The target is a bacterial nucleotidyltransferase.

Target sequence: MILPKREDVYHKIQLYRLLTAVLDSKLVSKSAFFKGGTAASMLGYLDRFSLDLDFDLKKGIALKKIDTELKKIFNKLDMRIDKKSSKTLYYVLKYESKPGLRNAIKLSFIPLEFKGNDYKPHYLPEIDRYANCQTVETMFGNKLVALTDRYKKTKTIAGRDLYDIHHFFTQGYKYNAKIISERTKKSVGSYLKELIDFIKDKVTEKTINEDLSYLLPPEKFNKIRKTLKNETLIFLNDEIQRII

Starting nanobody binder, numbered sequentially along the chain: QVQLQESGGGLVQAGGSLTLSCAVSGLIFDNYAMGWFRQAPGKEREFVAAISRTGGSTYYTDSVKGRFTISRDNAKNTVFLQMNSLKPEDTAVYYCAALDAASDYPPYDDLGYIYWGQGTQVTVSS

Backbone model:
């Protein structure tokens, strides 16, 4: 996982300690699928910093058993629970760090909601472990929806969502069409046209700069910040032509 | 030690104004988005406003839009909430909170906010 600053290495170490311990628990690892920005970055699908560990939680899982096992893991790692949800598997964990530096990890297990998600085992070379992960096609499909879905729910835009979409296209990955149709209730072509109009109207250089200046090394950020929007629109327009 | 300290709460007549402040220490303030949340008696904590790490983007819940303004001073490690045209429904304990700008959580979701203040009471009388 690419780091924007040298001081971020210690957070990465703690993140990988936690991930390794979660994957080494048969009870926890069999109950969930690894996903999100950290999974994508560790698999080489994304090239940016990510802070948290996110999982899709399988249906029918005994939450109390998983919570008990996770608490044993946290104690072994000297990670203290600072916040947790009473109803879901969500934790804010504190680790010892230097004053002023990051000292917290968010760990979440999100109940599986969509049937269109695809999963497969992948090797994570940075920790020498296998994890059941969202496929790159599913990560891409979910990211294509996330940009507009976030705005509909919150009136917010994350520049990293645009960055991730652009990066998936530049690497030649294909997207999971089922998840797009399931989440949007639209054909892929109709949704991509809506997405193009949304990007044109709502995504600004300011939004891009605020998010990505923090997540990318400065050299990479400066190369892409001015071209990201237009290149993404080119990719989306080309994709629509391919579908017709 | 990270500390978020709210001030500026109190009793105010309906239609009046208050400015809340939150002084932040023990973190690199410029790396955090800042949020204001409130909790009325017997209700769940709710999102009020958030501001990006640079101040370039602001977010508001619908009920306060046009009446409340969030701002920040990164030189003083302080975030502000200007509350105008106050209503009895605005009566609550107001909390400031910090969201790491690298977090995948949206600014309205209190689950993404790692650091929280103790809260300051705002009471709006009719």

All structures and outcomes here come from computational prediction, not from measurement.

## Mutant 1

Q: What does G56S/Y105R, in CDR2 and CDR3, do to the starting binder?

A: It is predicted to bind more tightly. G56 made a backbone hydrogen bond to target K206, whereas serine rests against K206 and hydrogen-bonds to target E210, whose carboxylate suits a hydroxyl. R105 keeps the tyrosine's contact with target Y90 but loses target K106. Binder R53 also gains a backbone bond to E210. Neither swap can be credited alone, and both enter the running best.

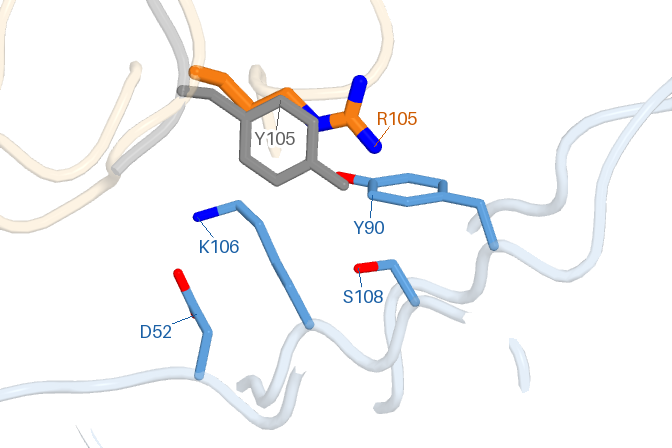
Y105R near target D52, Y90 and K106, with the old side chain gray, the new one orange and target residues blue. In every panel, a dashed line is a polar contact in that particular model; the description keeps to bonds found in a majority of the models.

## Mutant 2

Q: What follows from N31I in CDR1?

A: Predicted binding is far weaker. N31 lay against target Y214, but with isoleucine the binder has no reliable placement. The site may favor a polar side chain over a branched hydrophobic one. The swap is dropped.

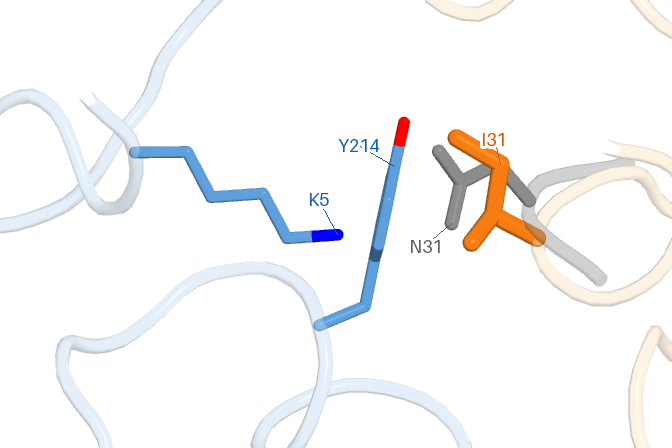
N31I, laid onto the earlier design's pose, with target K5 and Y214.

## Mutant 3

Q: How does the CDR2 pair S52K/T54S fare?

A: It is predicted to impair binding. Both original residues touch and hydrogen-bond to target E210, and the mutant's position is uncertain. Lysine complements glutamate in charge but may be too long for this spot, though T54S could also contribute. Neither is kept.

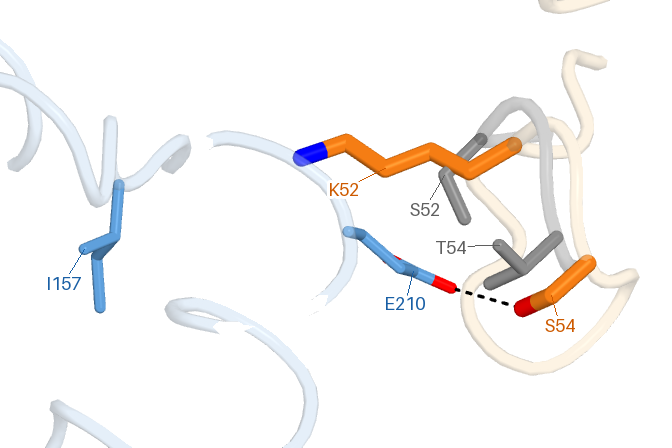
S52K/T54S with target I157 and E210.

## Mutant 4

Q: What about T54I alone?

A: Predicted binding is essentially unchanged. Isoleucine gives up threonine's side-chain hydrogen bond to target E210, keeps the backbone bond, and leans on both E210 and target N209. The hydroxyl seems dispensable, perhaps because added packing compensates. The running best retains T54.

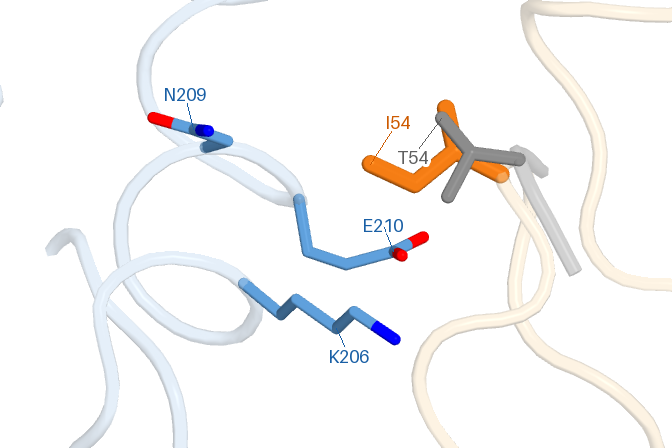
T54I with target K206, N209 and E210.

## Mutant 5

Q: What happens with A33R/Y108D/L111Y, across CDR1 and CDR3?

A: This mutant is predicted to bind more tightly. Y111 keeps leucine's contacts with target S85 and Y90, including the backbone bond to Y90, and exchanges target K83 for K84. Its broad ring may suit that surface, and binder R105 regains target K106.

Other changes look unfavorable. D108 loses the tyrosine's contact with target T154, R33 brings positive charge near target R160 where alanine had no lasting contact, and binder D104 loses its salt bridge to R160. The contacts only partly explain the gain. All three swaps carry forward.

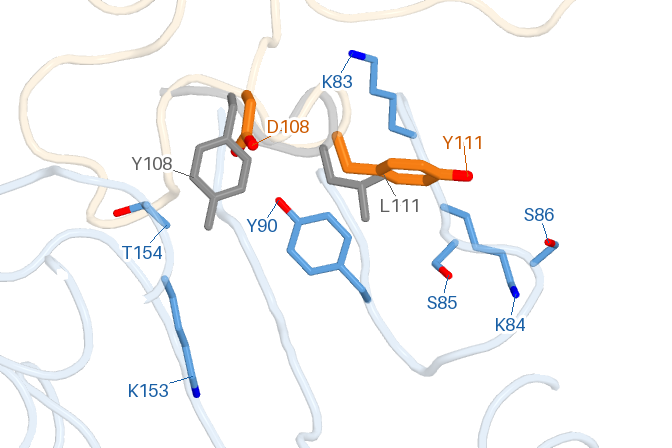
L111Y and Y108D with target K83, K84, S85, Y90 and T154.

## Mutant 6

Q: What is the effect of N31D/S103Q, in CDR1 and CDR3?

A: The prediction is for much weaker binding, with no trustworthy arrangement of the complex. N31 lay on target Y214, while S103 grazed target L51, D52, K106 and R160. Glutamine might crowd that space, but the new charge at 31 cannot be excluded. Both are discarded.

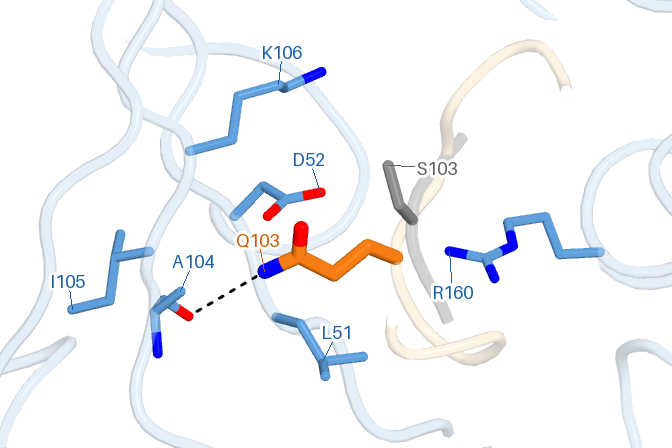
S103Q with target L51, D52, K106 and R160.

## Mutant 7

Q: What does G112A do in CDR3?

A: It is predicted to improve binding. Glycine only brushed target Y90 and K106, and alanine has no persistent contact. Binder R105 even loses Y90, and binder D110 loses a backbone bond to target K83. The contacts do not explain the gain, though alanine may stiffen the loop in a useful shape. A112 joins the running best.

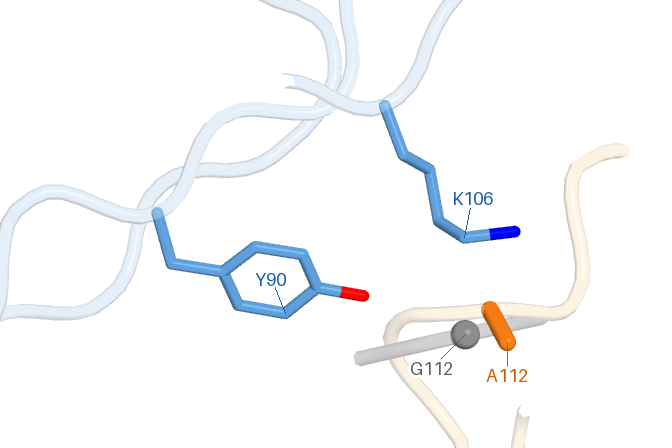
G112A with target Y90 and K106.

## Mutant 8

Q: How does N31D/G55E/Y59L, in CDR1 and CDR2, compare?

A: It is predicted to bind more weakly. D31 stays on target Y214 and adds a salt bridge to target K5, while binder R33 gains one to target D211. However, E55 puts an acid near target E210, which it only skims, as glycine did. L59 trades tyrosine's contact with target T156 for T154. Repulsion or the lost ring may outweigh the new salt bridges. None of the swaps is kept.

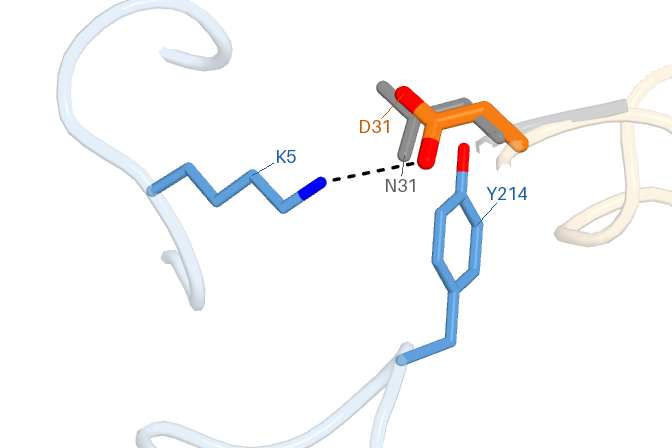
N31D with target K5 and Y214.

## Mutant 9

Q: What comes of L27Y/A102E/D109T, in CDR1 and CDR3?

A: Binding is predicted to be greatly impaired, and the binder cannot be placed with confidence. L27 and D109 made only glancing contact with target G100 and Y90, respectively. A102 nestled among target F49, L51 and Y214, with its backbone bonded to target R160. Forcing glutamate into that hydrophobic niche is the likeliest cause, though it is not isolated. The running best stands.

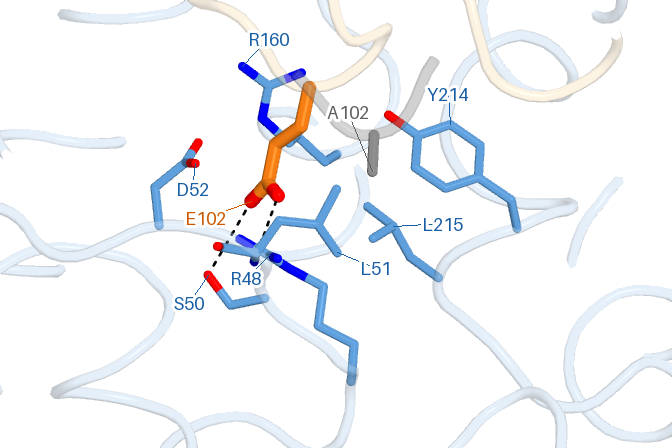
A102E with target L51, R160, Y214 and L215.

## Mutant 10

Q: What if N31I is combined with the reversion S56G?

A: The pair is predicted to bind far more weakly. I31 hardly reaches target Y214, which asparagine rested on. G56 replaces serine's side-chain contacts with backbone bonds to target K206 and E210, while binder R53 and T54 lose their backbone bonds to E210. N31I alone was already very costly, so the reversion's share is unclear. N31 and S56 stay.

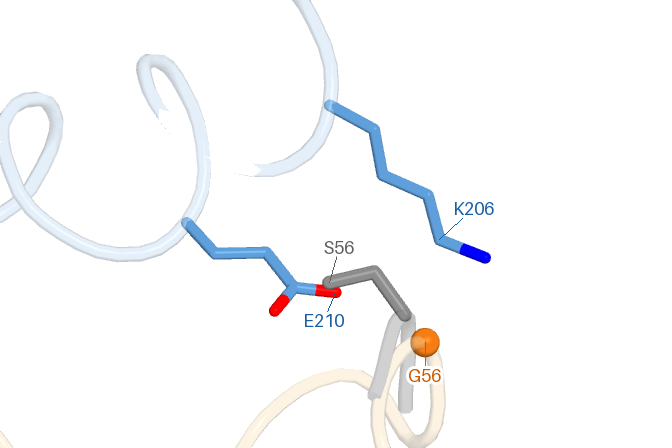
S56G with target K206 and E210.

## Mutant 11

Q: Where does M34Y/Y115N, in CDR1 and CDR3, lead?

A: Tighter binding is predicted. Neither residue at 34 has a steady contact with the target, and N115 loses the tyrosine's hydrogen bond to target N103. Binder I114, however, gains contact with target K94. The benefit may be indirect, through loop positioning, and cannot be assigned to either swap. Both pass into the running best.

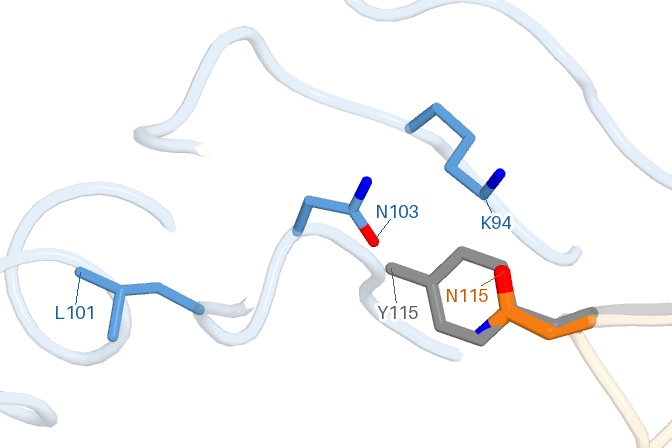
Y115N with target K94, L101 and N103.

## Mutant 12

Q: What does R53L/S103T, in CDR2 and CDR3, do?

A: It is predicted to impair binding severely. R53 lay on target Y214 and hydrogen-bonded to target E210 and S213. Leucine touches E210 and Y214 but makes none of those bonds, and binder A102 loses Y214. T103 preserves serine's backbone bond to target R160, so losing arginine's polar network is the more plausible cause. Both swaps are dropped.

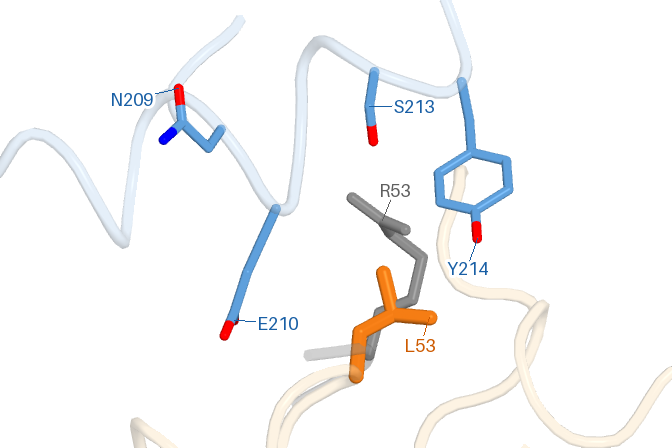
R53L with target E210, S213 and Y214.

## Mutant 13

Q: How does the CDR3 pair D104W/Y111K fare?

A: Much weaker binding is predicted, without a dependable model of the complex. D104 made a backbone bond to target R150, despite lying near the like-charged target D52. Y111 covered target K83, K84 and Y90. Tryptophan may be too bulky, and K111 could be repelled by the target's lysines. Neither carries forward.

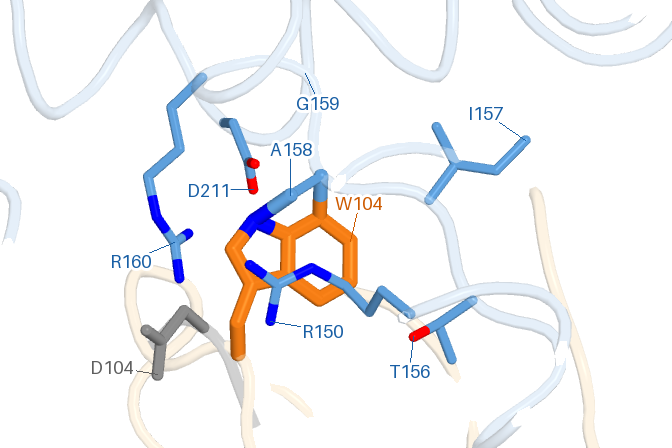
D104W with target R150, T156, R160 and D211.

## Mutant 14

Q: What is the result of R53H/A102L/Y113D, in CDR2 and CDR3?

A: Predicted binding weakens sharply, and the binder's placement becomes uncertain. Histidine probably lacks arginine's reach across target E210, S213 and Y214. Leucine may overfill alanine's niche between target L51 and Y214, and D113 replaces a residue whose backbone bonded to target K83. The causes cannot be separated, and the running best is unchanged.

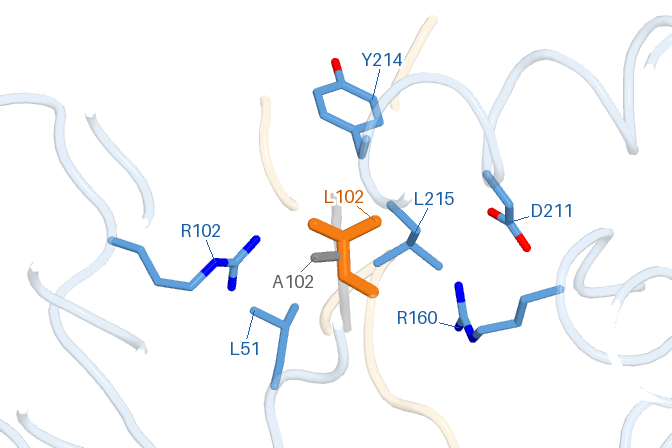
A102L with target L51, R160, Y214 and L215.

## Mutant 15

Q: What happens with R53Q/T54R/D100Y, in CDR2 and CDR3?

A: The mutant is predicted to bind much more weakly, with no convincing docked position. R53 and T54 both hydrogen-bonded to target E210, while D100 touched target L51 and formed a salt bridge with target R102. Tyrosine cannot supply that charge, and the CDR2 swaps may disrupt the hold on E210. All three are set aside.

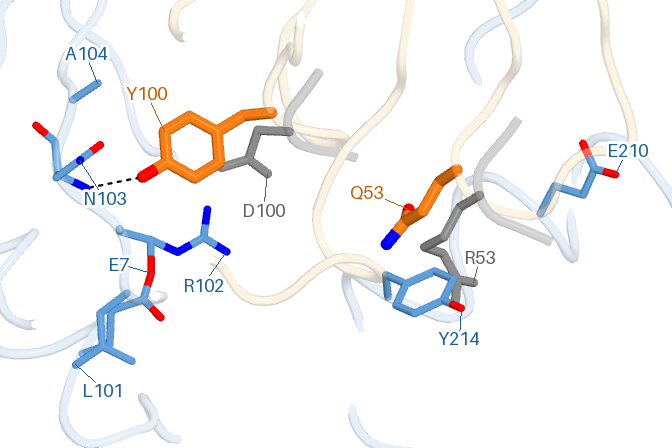
R53Q and D100Y with target R102, E210 and Y214.

## Mutant 16

Q: What does Y113P do in CDR3?

A: It is predicted to impair binding greatly, leaving the pose in doubt. Y113 made a backbone hydrogen bond to target K83. Proline lacks an amide hydrogen and restricts the backbone, so it may break that bond or distort the loop. Y113 stays.

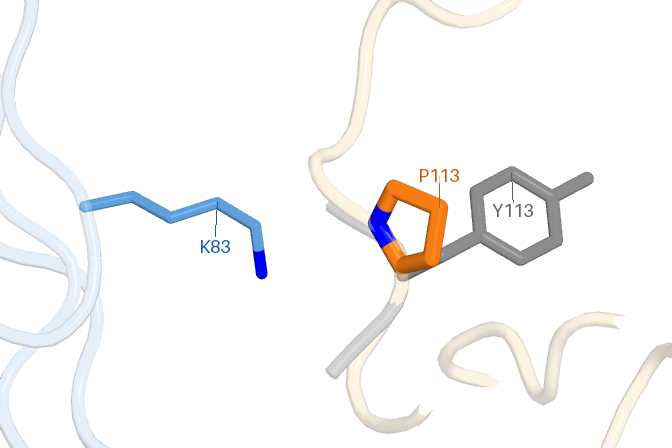
Y113P, laid onto the earlier design's pose, with target K83.

## What the target wants

The best design overall is mutant 11, carrying A33R/M34Y/G56S/Y105R/Y108D/L111Y/G112A/Y115N. It has a confidently modelled interface and is predicted to bind far more tightly than the starting binder.

Final sequence: QVQLQESGGGLVQAGGSLTLSCAVSGLIFDNYRYGWFRQAPGKEREFVAAISRTGSSTYYTDSVKGRFTISRDNAKNTVFLQMNSLKPEDTAVYYCAALDAASDRPPDDDYAYINWGQGTQVTVSS

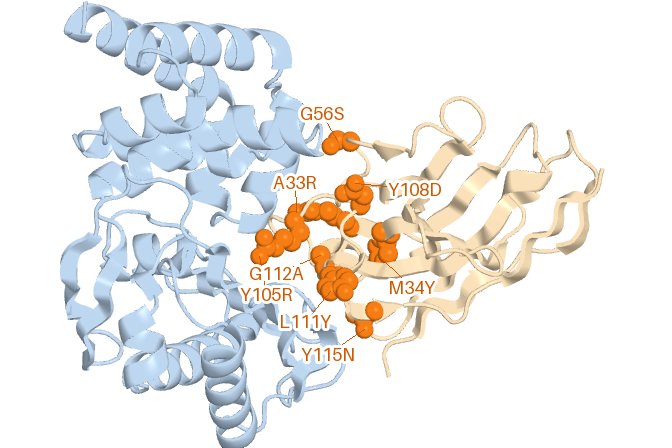
The whole final complex, with the target pale blue, the binder pale orange and side chains that differ from the start as orange spheres.

The predictions favor a polar CDR2 gathered around target E210, with small hydroxyl residues at 52 and 56, threonine or isoleucine at 54, and arginine at 53 reaching target S213 and Y214. Binder N31, A101 and A102 also meet Y214.

In CDR3, they favor an acid at 100 for target R102, and small residues at 102 and 103, whose backbones bond to target R160. They also favor tyrosine at 111 against target K83, K84 and Y90, alanine over glycine at 112, and a backbone at 113 able to bond to K83.

The clearest swaps to avoid are N31I and Y113P, each sharply unfavorable alone in the predictions. Replacing R53, enlarging binder residues 52 or 102–104, and putting lysine at 111 also look unfavorable, although that evidence comes only from combined swaps.